# Designing a minibinder for an AsnC/Lrp family protein

The target is a transcription regulator AsnC/Lrp ligand binding domain-containing protein from Nitrososphaerota, possibly just one domain of it.

Target sequence: MDIDESQLGFGVKAYVGINRDPKFKTDIHESLLEIPEIDRIIEVTGRFDLMVGALAEDLEQLHNIVVDKIGKIDGIQNTETFVELERTEKSPMYLSN

Starting minibinder sequence: MSKRAKKKAKKEIDILQKAAGGKLRPRFKFDDGYYRGYLYDIDDDDDDVVGDVIVEKIDDDDDDDDDDDVYQLIFTFKKNGVWHRHIILIR

Folding the sequences together gives this model.
């Protein structure tokens, strides 16, 4: 069953890179879990501390989720939002050579 | 910059300006495929810059056909002590 996010009313998918104060790590994680539009929270190495997946109806809702929901959480220092343009999904083919 | 791309960029800038709660004062126009504006806090008497927007062409193709040009909009702003950057493709 293939369900496109746009068929469920979500026209925009984004990835939000987040830097945060490590002393708030647990509180931030718990607060992010309460945001309904977030579908994944990933701790990463490199430039950001977290990468967060977000679904929105349009760009305006996306920007409000980032600014007014994510950005108000104590300990967040900065965000960078990357809007998905196209997505190709492929199941890994686990077939013997 | 095509009229369609300018309209899309302006619409996105208006949306982001509202989300940031600031007032944009443009520094450059879209005449040569480049735009820059500075965002100021509406309630700040000091005119402190709280962000900026840049729209610029990212396709260096040598043809003169503007219909296929691709632009990148980068909106950077501070709200409630948090820096945000939004990166939008304009096509």
């Amino acid at each position: 069953m293939d369900i496109d996010e746009s068929q469920l009313g979500f026209g925009v998918k984004a990835y939000v890179g987040i830097n945060r104060d490590p002393k708030f790590k647990t509180d931030i994680h718990e607060s992010l879990l309460e945001i309904p539009e977030i579908d994944r929270i990933i701790e990463v190495t490199g430039r950001f501390d977290l990468m967060v997946g977000a679904l929105a109806e349009d760009l305006e809702q996306l920007h409000n989720i980032v600014v007014d929901k994510i950005g108000k959480i104590d300990g967040i220092q900065n965000t960078e939002t990357f809007v998905e343009l196209e997505r190709t999904e492929k199941s890994p083919m686990y077939l013997s050579n | 910059m095509s009229k369609r791309a300018k309209k899309k960029a302006k619409k996105e800038i208006d949306i982001l300006q509202k989300a940031a709660g600031g007032k944009l004062r443009p520094r450059f126009k879209f005449d040569d495929g480049y735009y820059r504006g500075y965002l100021y806090d509406i309630d700040d008497d000091d005119d402190d810059v709280v962000g900026d927007v840049i729209v610029e062409k990212i396709d260096d193709d040598d043809d003169d056909d503007d219909d296929d040009d691709v632009y990148q909009l980068i909106f950077t702003f501070k709200k409630n002590g948090v820096w945000h950057r939004h990166i939008i493709l304009i096509r």

All structures and binding outcomes here are computed predictions, and none has been measured experimentally.

## The paired strands

Round 1 makes two changes to the starting design, R85Y and H86N, and predicted binding is far weaker. In the original binder, Arg85 on strand 5 forms backbone hydrogen bonds with target Thr79 and Thr81 and a salt bridge with Glu80. Binder His86 lies against target His63, Val66 and Thr81, hydrogen bonding to His63. Tyrosine cannot make that salt bridge and asparagine offers less packing surface, but the variant has no reliable modelled placement, and neither change can be singled out.

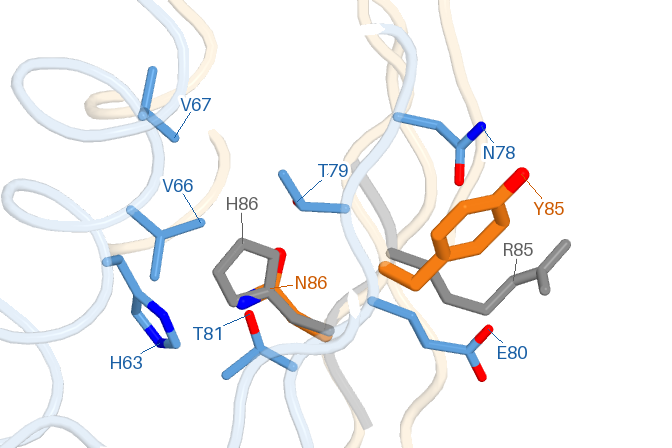
R85Y and H86N laid onto the earlier design's pose near target His63, Val66 and Thr79 to Thr81, with old side chains gray, new ones orange and target residues blue. These views use one predicted model apiece and draw its polar contacts as dashes; the text follows the consensus of the predictions, so the two can differ.

In round 2, V82S is predicted to be strongly deleterious. Binder Val82, also on strand 5, rests against target Ile76, and serine exchanges that nonpolar contact for a hydrogen bond to the Ile76 backbone. Binder His84 also loses touch with target Val66 and Val67, as does binder Ile88 with target Val83. The new bond apparently cannot make up for the lost packing.

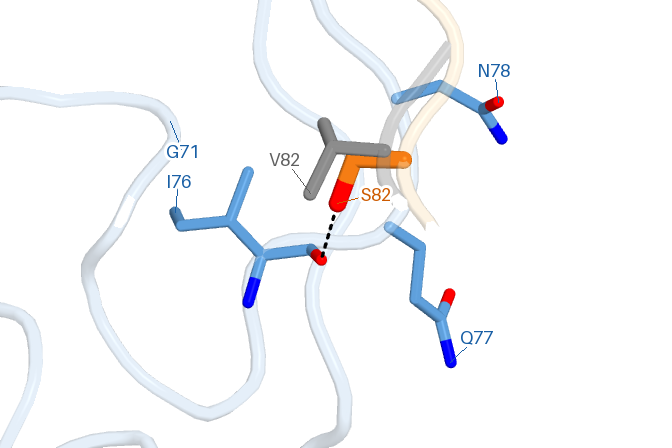
V82S beside target Gly71, Ile76, Gln77 and Asn78.

Round 3 tries H84V, which is predicted to destabilize the complex severely. Binder His84 fits against target Val66, Val67 and Thr79 while hydrogen bonding to Thr79. Valine is shorter and has no polar group, so it plausibly fails at both jobs, although this variant's position on the target is too uncertain to tell.

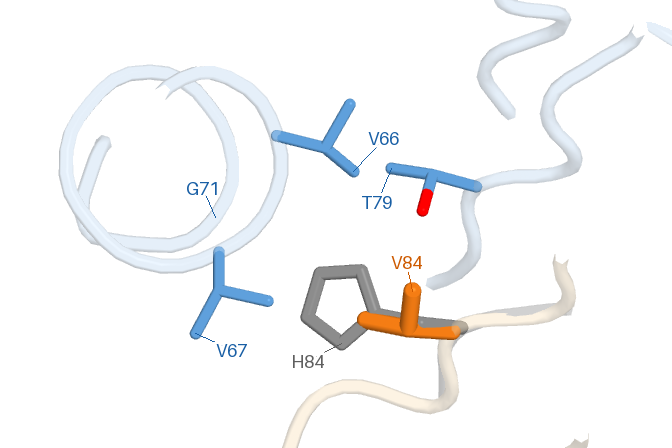
H84V with target Val66, Val67, Gly71 and Thr79.

Round 4 combines V82S with W83H and scores far below the current lead, still the starting design. Binder His83 keeps the backbone hydrogen bonds that tryptophan made to target Gln77 and Thr79, and Ser82 bonds to the backbones of target Gly71 and Ile76. Packing around binder His84 and Ile88 again thins out. Since V82S alone carries a large predicted penalty, W83H evidently brings no rescue, but its own effect is unknown.

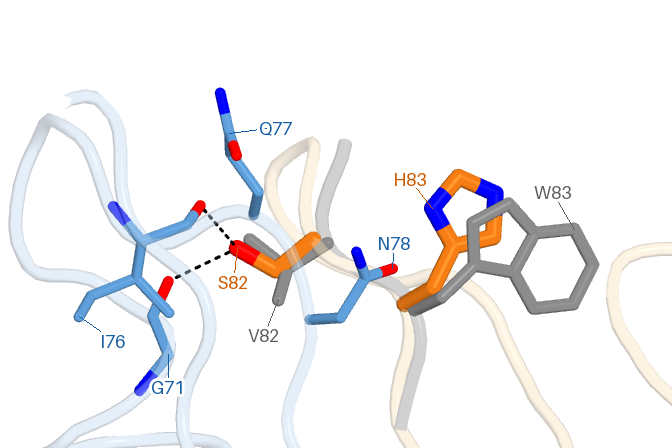
V82S and W83H near target Gly71, Ile76, Gln77 and Asn78.

## Around the target's helix and neighbouring strand

The changes in round 5, E12L and I87Y, are together predicted to be neutral. On binder helix 1, Glu12 gives up a hydrogen bond to target His63, and leucine only grazes target Leu59. On strand 5, Tyr87 preserves isoleucine's packing against target Glu80 and Phe82 and its backbone bond to Thr81. It adds a hydrogen bond to Glu80, but binder Arg85 loses its salt bridge to that residue. Gains and losses may simply cancel.

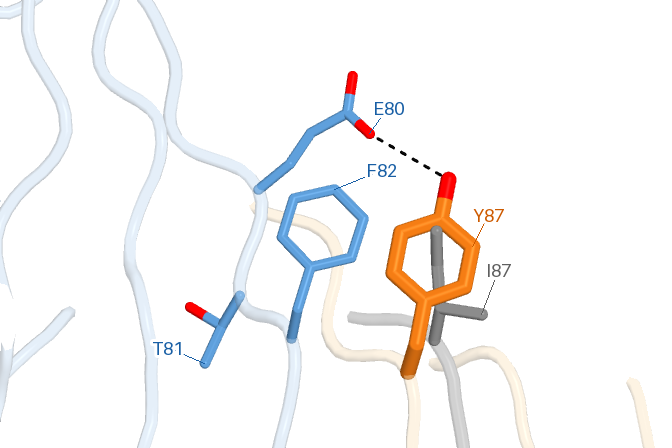
I87Y against target Glu80, Thr81 and Phe82.

Round 6 introduces K79L on binder strand 4, and predicted binding is weaker. Lysine lays its hydrocarbon stem against target Val67 and pairs its charged tip with target Asp68. Leucine loses the salt bridge and makes only glancing contact with Val67, while some packing along strand 5 also disappears. Lysine's reach, its charge or both seem to matter here.

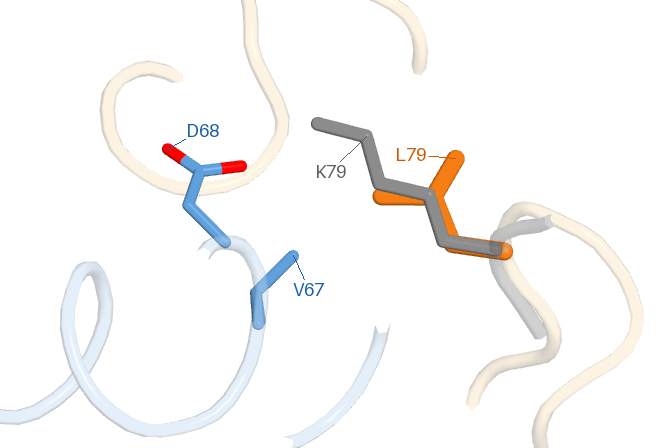
K79L next to target Val67 and Asp68.

In round 7, H86W scores about level with the current lead. Binder Trp86 retains histidine's packing against target His63, Val66 and Thr81 and extends to Leu62, but the hydrogen bond to His63 is gone. The site appears to accept a larger ring without rewarding it.

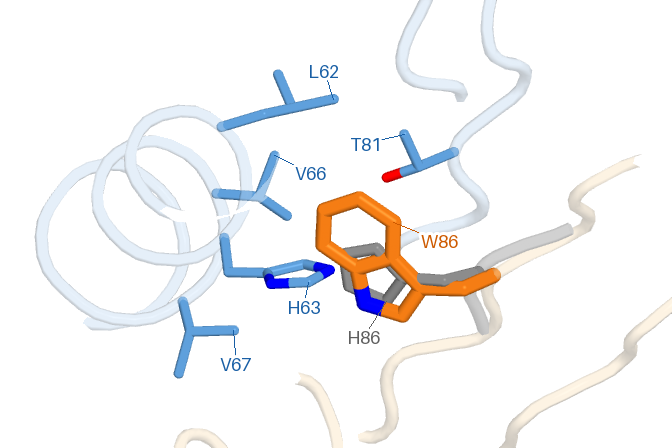
H86W among target Leu62, His63, Val66, Val67 and Thr81.

Round 8 tests H86F, which is predicted to strengthen binding and becomes the current lead. Binder Phe86 also gives up the hydrogen bond to target His63, yet it keeps the packing against His63, Val66 and Thr81 and adds Val67. Binder Ile88 now meets target Leu59 instead of Val83. Because tryptophan brought no gain, the likely explanation is fit: a medium-sized nonpolar ring suits this largely hydrophobic patch better than a polar or bulkier one.

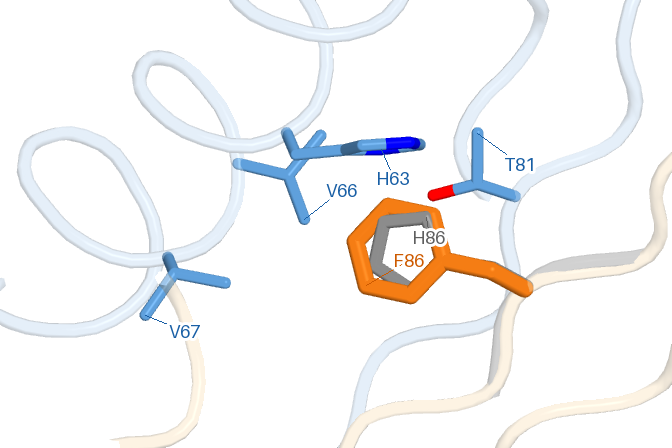
H86F among target His63, Val66, Val67 and Thr81.

Round 9 adds E12D and F28L to the Phe86 design, and the pair is predicted to be beneficial, so both are carried forward in the current lead. Binder Glu12 touched and hydrogen bonded to target His63, whereas the shorter aspartate sits against Leu59. Along helix 1, Ile15 and Leu16 also gain contact with target Leu59, and Ala19 replaces Leu16 against His63, suggesting that the helix settles differently. Binder position 28, in a loop, makes no lasting target contact with either side chain. It could still act through the fold, so the credit cannot be divided.

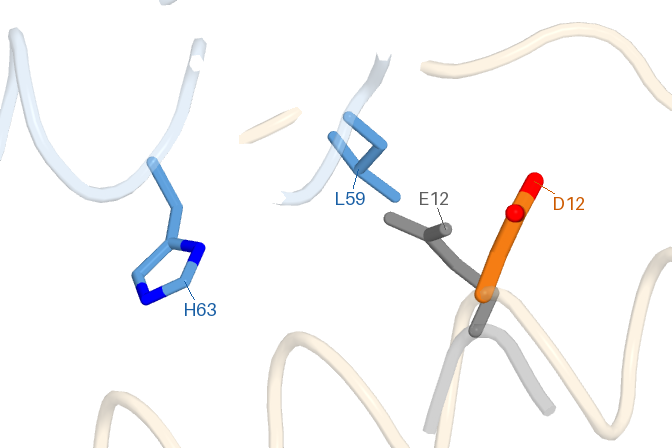
E12D beside target Leu59 and His63.

## Helix 1, the loops and the end of strand 5

Round 10 pairs K11R with L89I, and predicted binding is essentially unchanged. Binder position 11 on helix 1 keeps its positive charge and has no regular partner on the target. At the end of strand 5, Ile89 leans on target Leu85 as leucine did, so the hydrophobic contact survives the different branching.

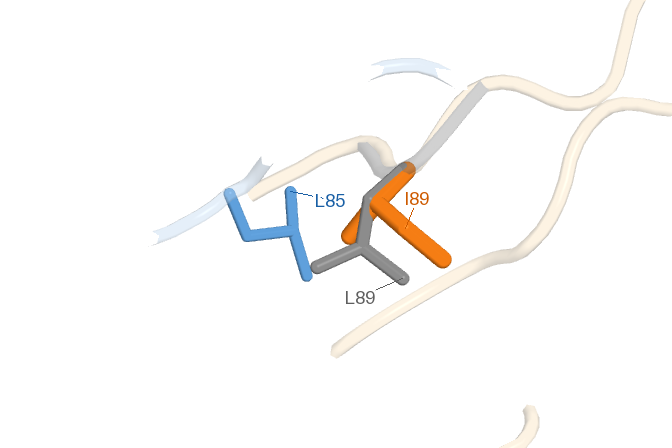
L89I against target Leu85.

In round 11, K18R is predicted to be neutral. Neither lysine nor arginine at this helix 1 position engages the target consistently, so arginine's extra hydrogen bonding capacity probably goes unused at the interface.

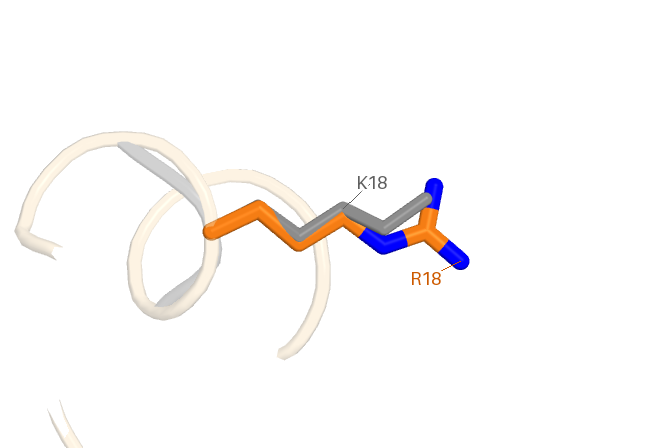
K18R, with no target residue close enough to draw.

Round 12 brings K6R and D66E, which score about the same as the current lead. Binder position 6 is on helix 1 and position 66 is in a loop. Both changes conserve charge, and neither site holds a target contact before or after.

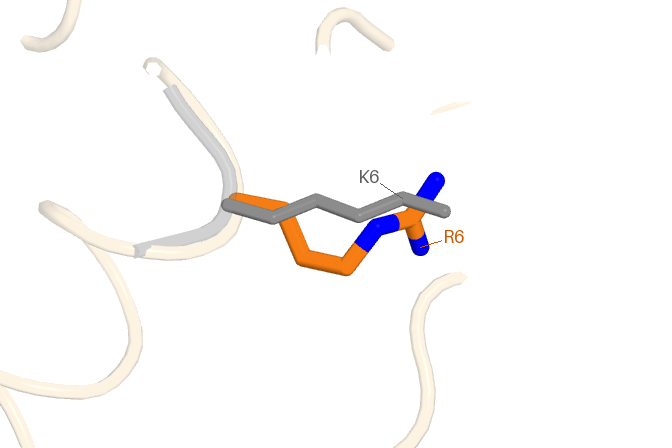
K6R, which has no target residue within drawing range.

With Q17M and N80D in round 13, predicted binding is weaker. Binder position 17 on helix 1 has no persistent target contact as glutamine or methionine. Binder loop residue 80 only brushes target Lys72 in either form, and aspartate forms no salt bridge despite its complementary charge. The contacts do not explain the decline or show which change causes it.

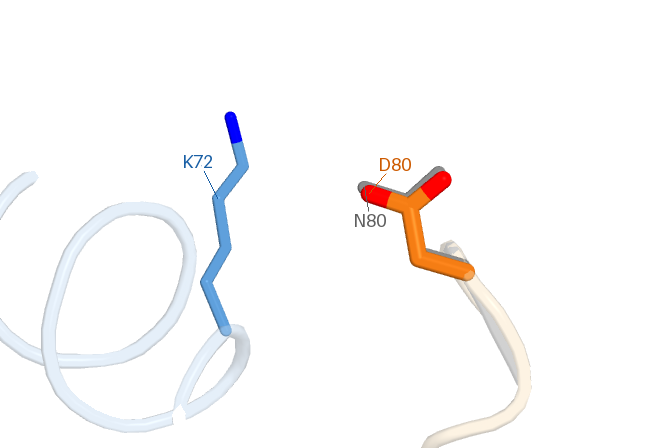
N80D near target Lys72.

Round 14 combines D12A with L89I and is predicted to destabilize the complex. Binder Asp12 packs against target Leu59, which alanine scarcely reaches, while Ile89 maintains the contact with target Leu85. Because L89I was tolerated in round 10, suspicion falls on D12A. The cause could be lost contact area or lost charge, though the neutral variant carrying Leu12 in round 5 suggests that charge is not always needed.

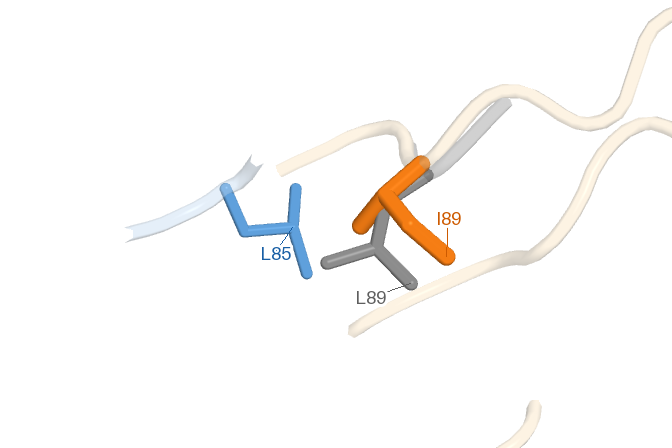
L89I beside target Leu85.

Round 15 makes A20S, and predicted binding holds steady. Binder residue 20 follows Ala19 on helix 1 but, unlike that neighbour, has no sustained contact with the target. The added hydroxyl finds no partner there.

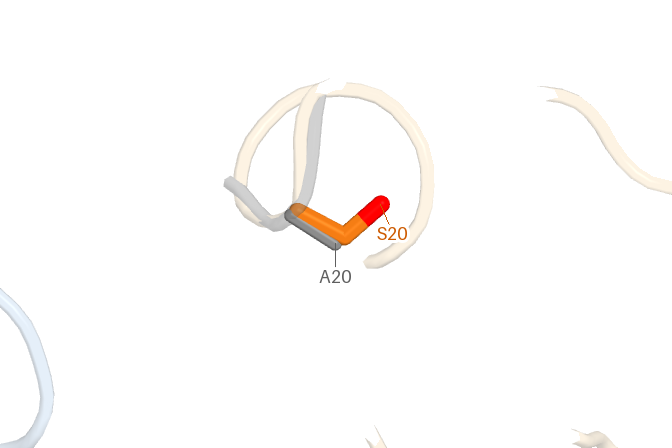
A20S, with no target residue near enough to show.

In round 16, D59N scores on a par with the current lead. The change removes a negative charge from a binder loop without appreciably altering side chain size. Neither residue makes a stable target contact, which probably explains the indifference.

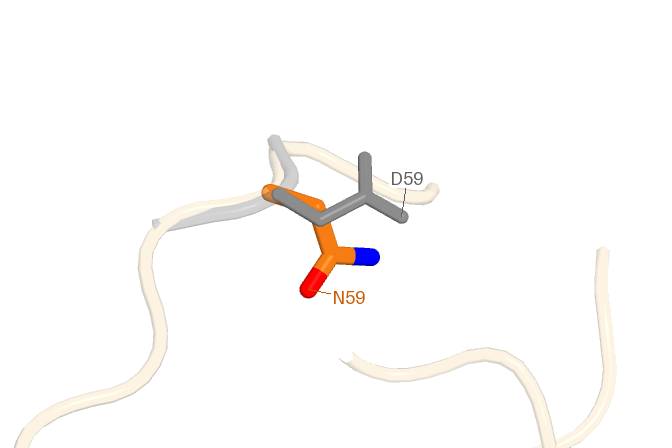
D59N, without any target residue in drawing range.

Round 17 tests L89I alone, and it is predicted to be neutral. Either side chain at this binder position packs against target Leu85. Binder Ile15 gains contact with target His63, and binder Arg85 is no longer close to the like-charged target Arg47, but these shifts bring no net benefit. The result supports D12A as the source of the loss in round 14.

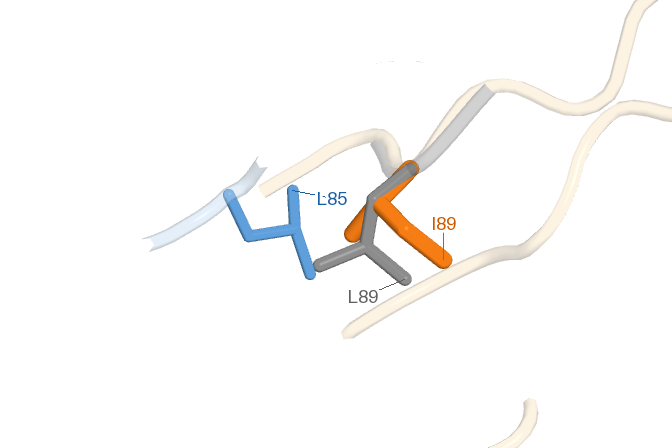
L89I alongside target Leu85.

## What the target wants from a binder

The best design overall is the one from round 9, carrying E12D, F28L and H86F. It scores far above the starting design, and its interface is predicted with confidence.

Final minibinder sequence: MSKRAKKKAKKDIDILQKAAGGKLRPRLKFDDGYYRGYLYDIDDDDDDVVGDVIVEKIDDDDDDDDDDDVYQLIFTFKKNGVWHRFIILIR

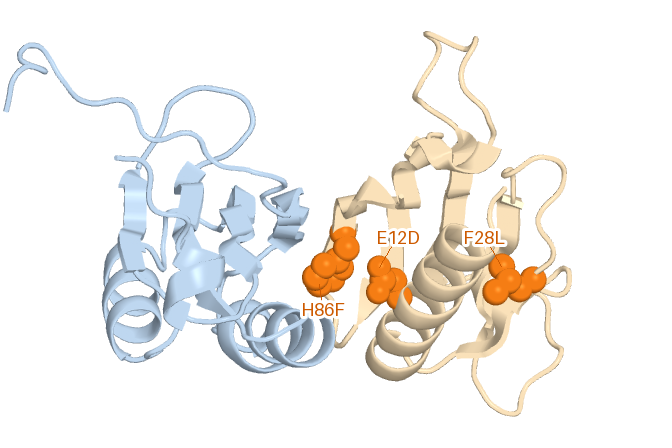
The whole final complex, with the target pale blue, the binder pale orange and side chains that differ from the start as orange spheres.

The predictions favor a binder whose strand pairs with the target's, using the backbones of binder residues 83, 85 and 87 to hydrogen bond with target Gln77, Thr79 and Thr81. Along that strand, they favor nonpolar Val82 against target Ile76, His84 to combine packing with a hydrogen bond to target Thr79, and a phenyl ring at 86 against target His63, Val66, Val67 and Thr81. Binder Arg85 pairs with target Glu80, although its importance is never isolated. Either leucine or isoleucine at 89 serves to cover target Leu85.

Beside the strand, the preferred models keep binder Phe77 and Lys79 against target Val67, though the final one lacks the salt bridge to target Asp68. Binder Asp12, Ile15 and Leu16 on helix 1 gather around target Leu59 together with Ile88, and position 12 seems to need more than a methyl group.

The predictions argue against serine at binder position 82, valine at 84, leucine at 79 and probably alanine at 12, as well as the pairs R85Y with H86N and Q17M with N80D. They give little reason to pursue conservative changes away from the contact surface, or to trade close nonpolar packing for an extra hydrogen bond.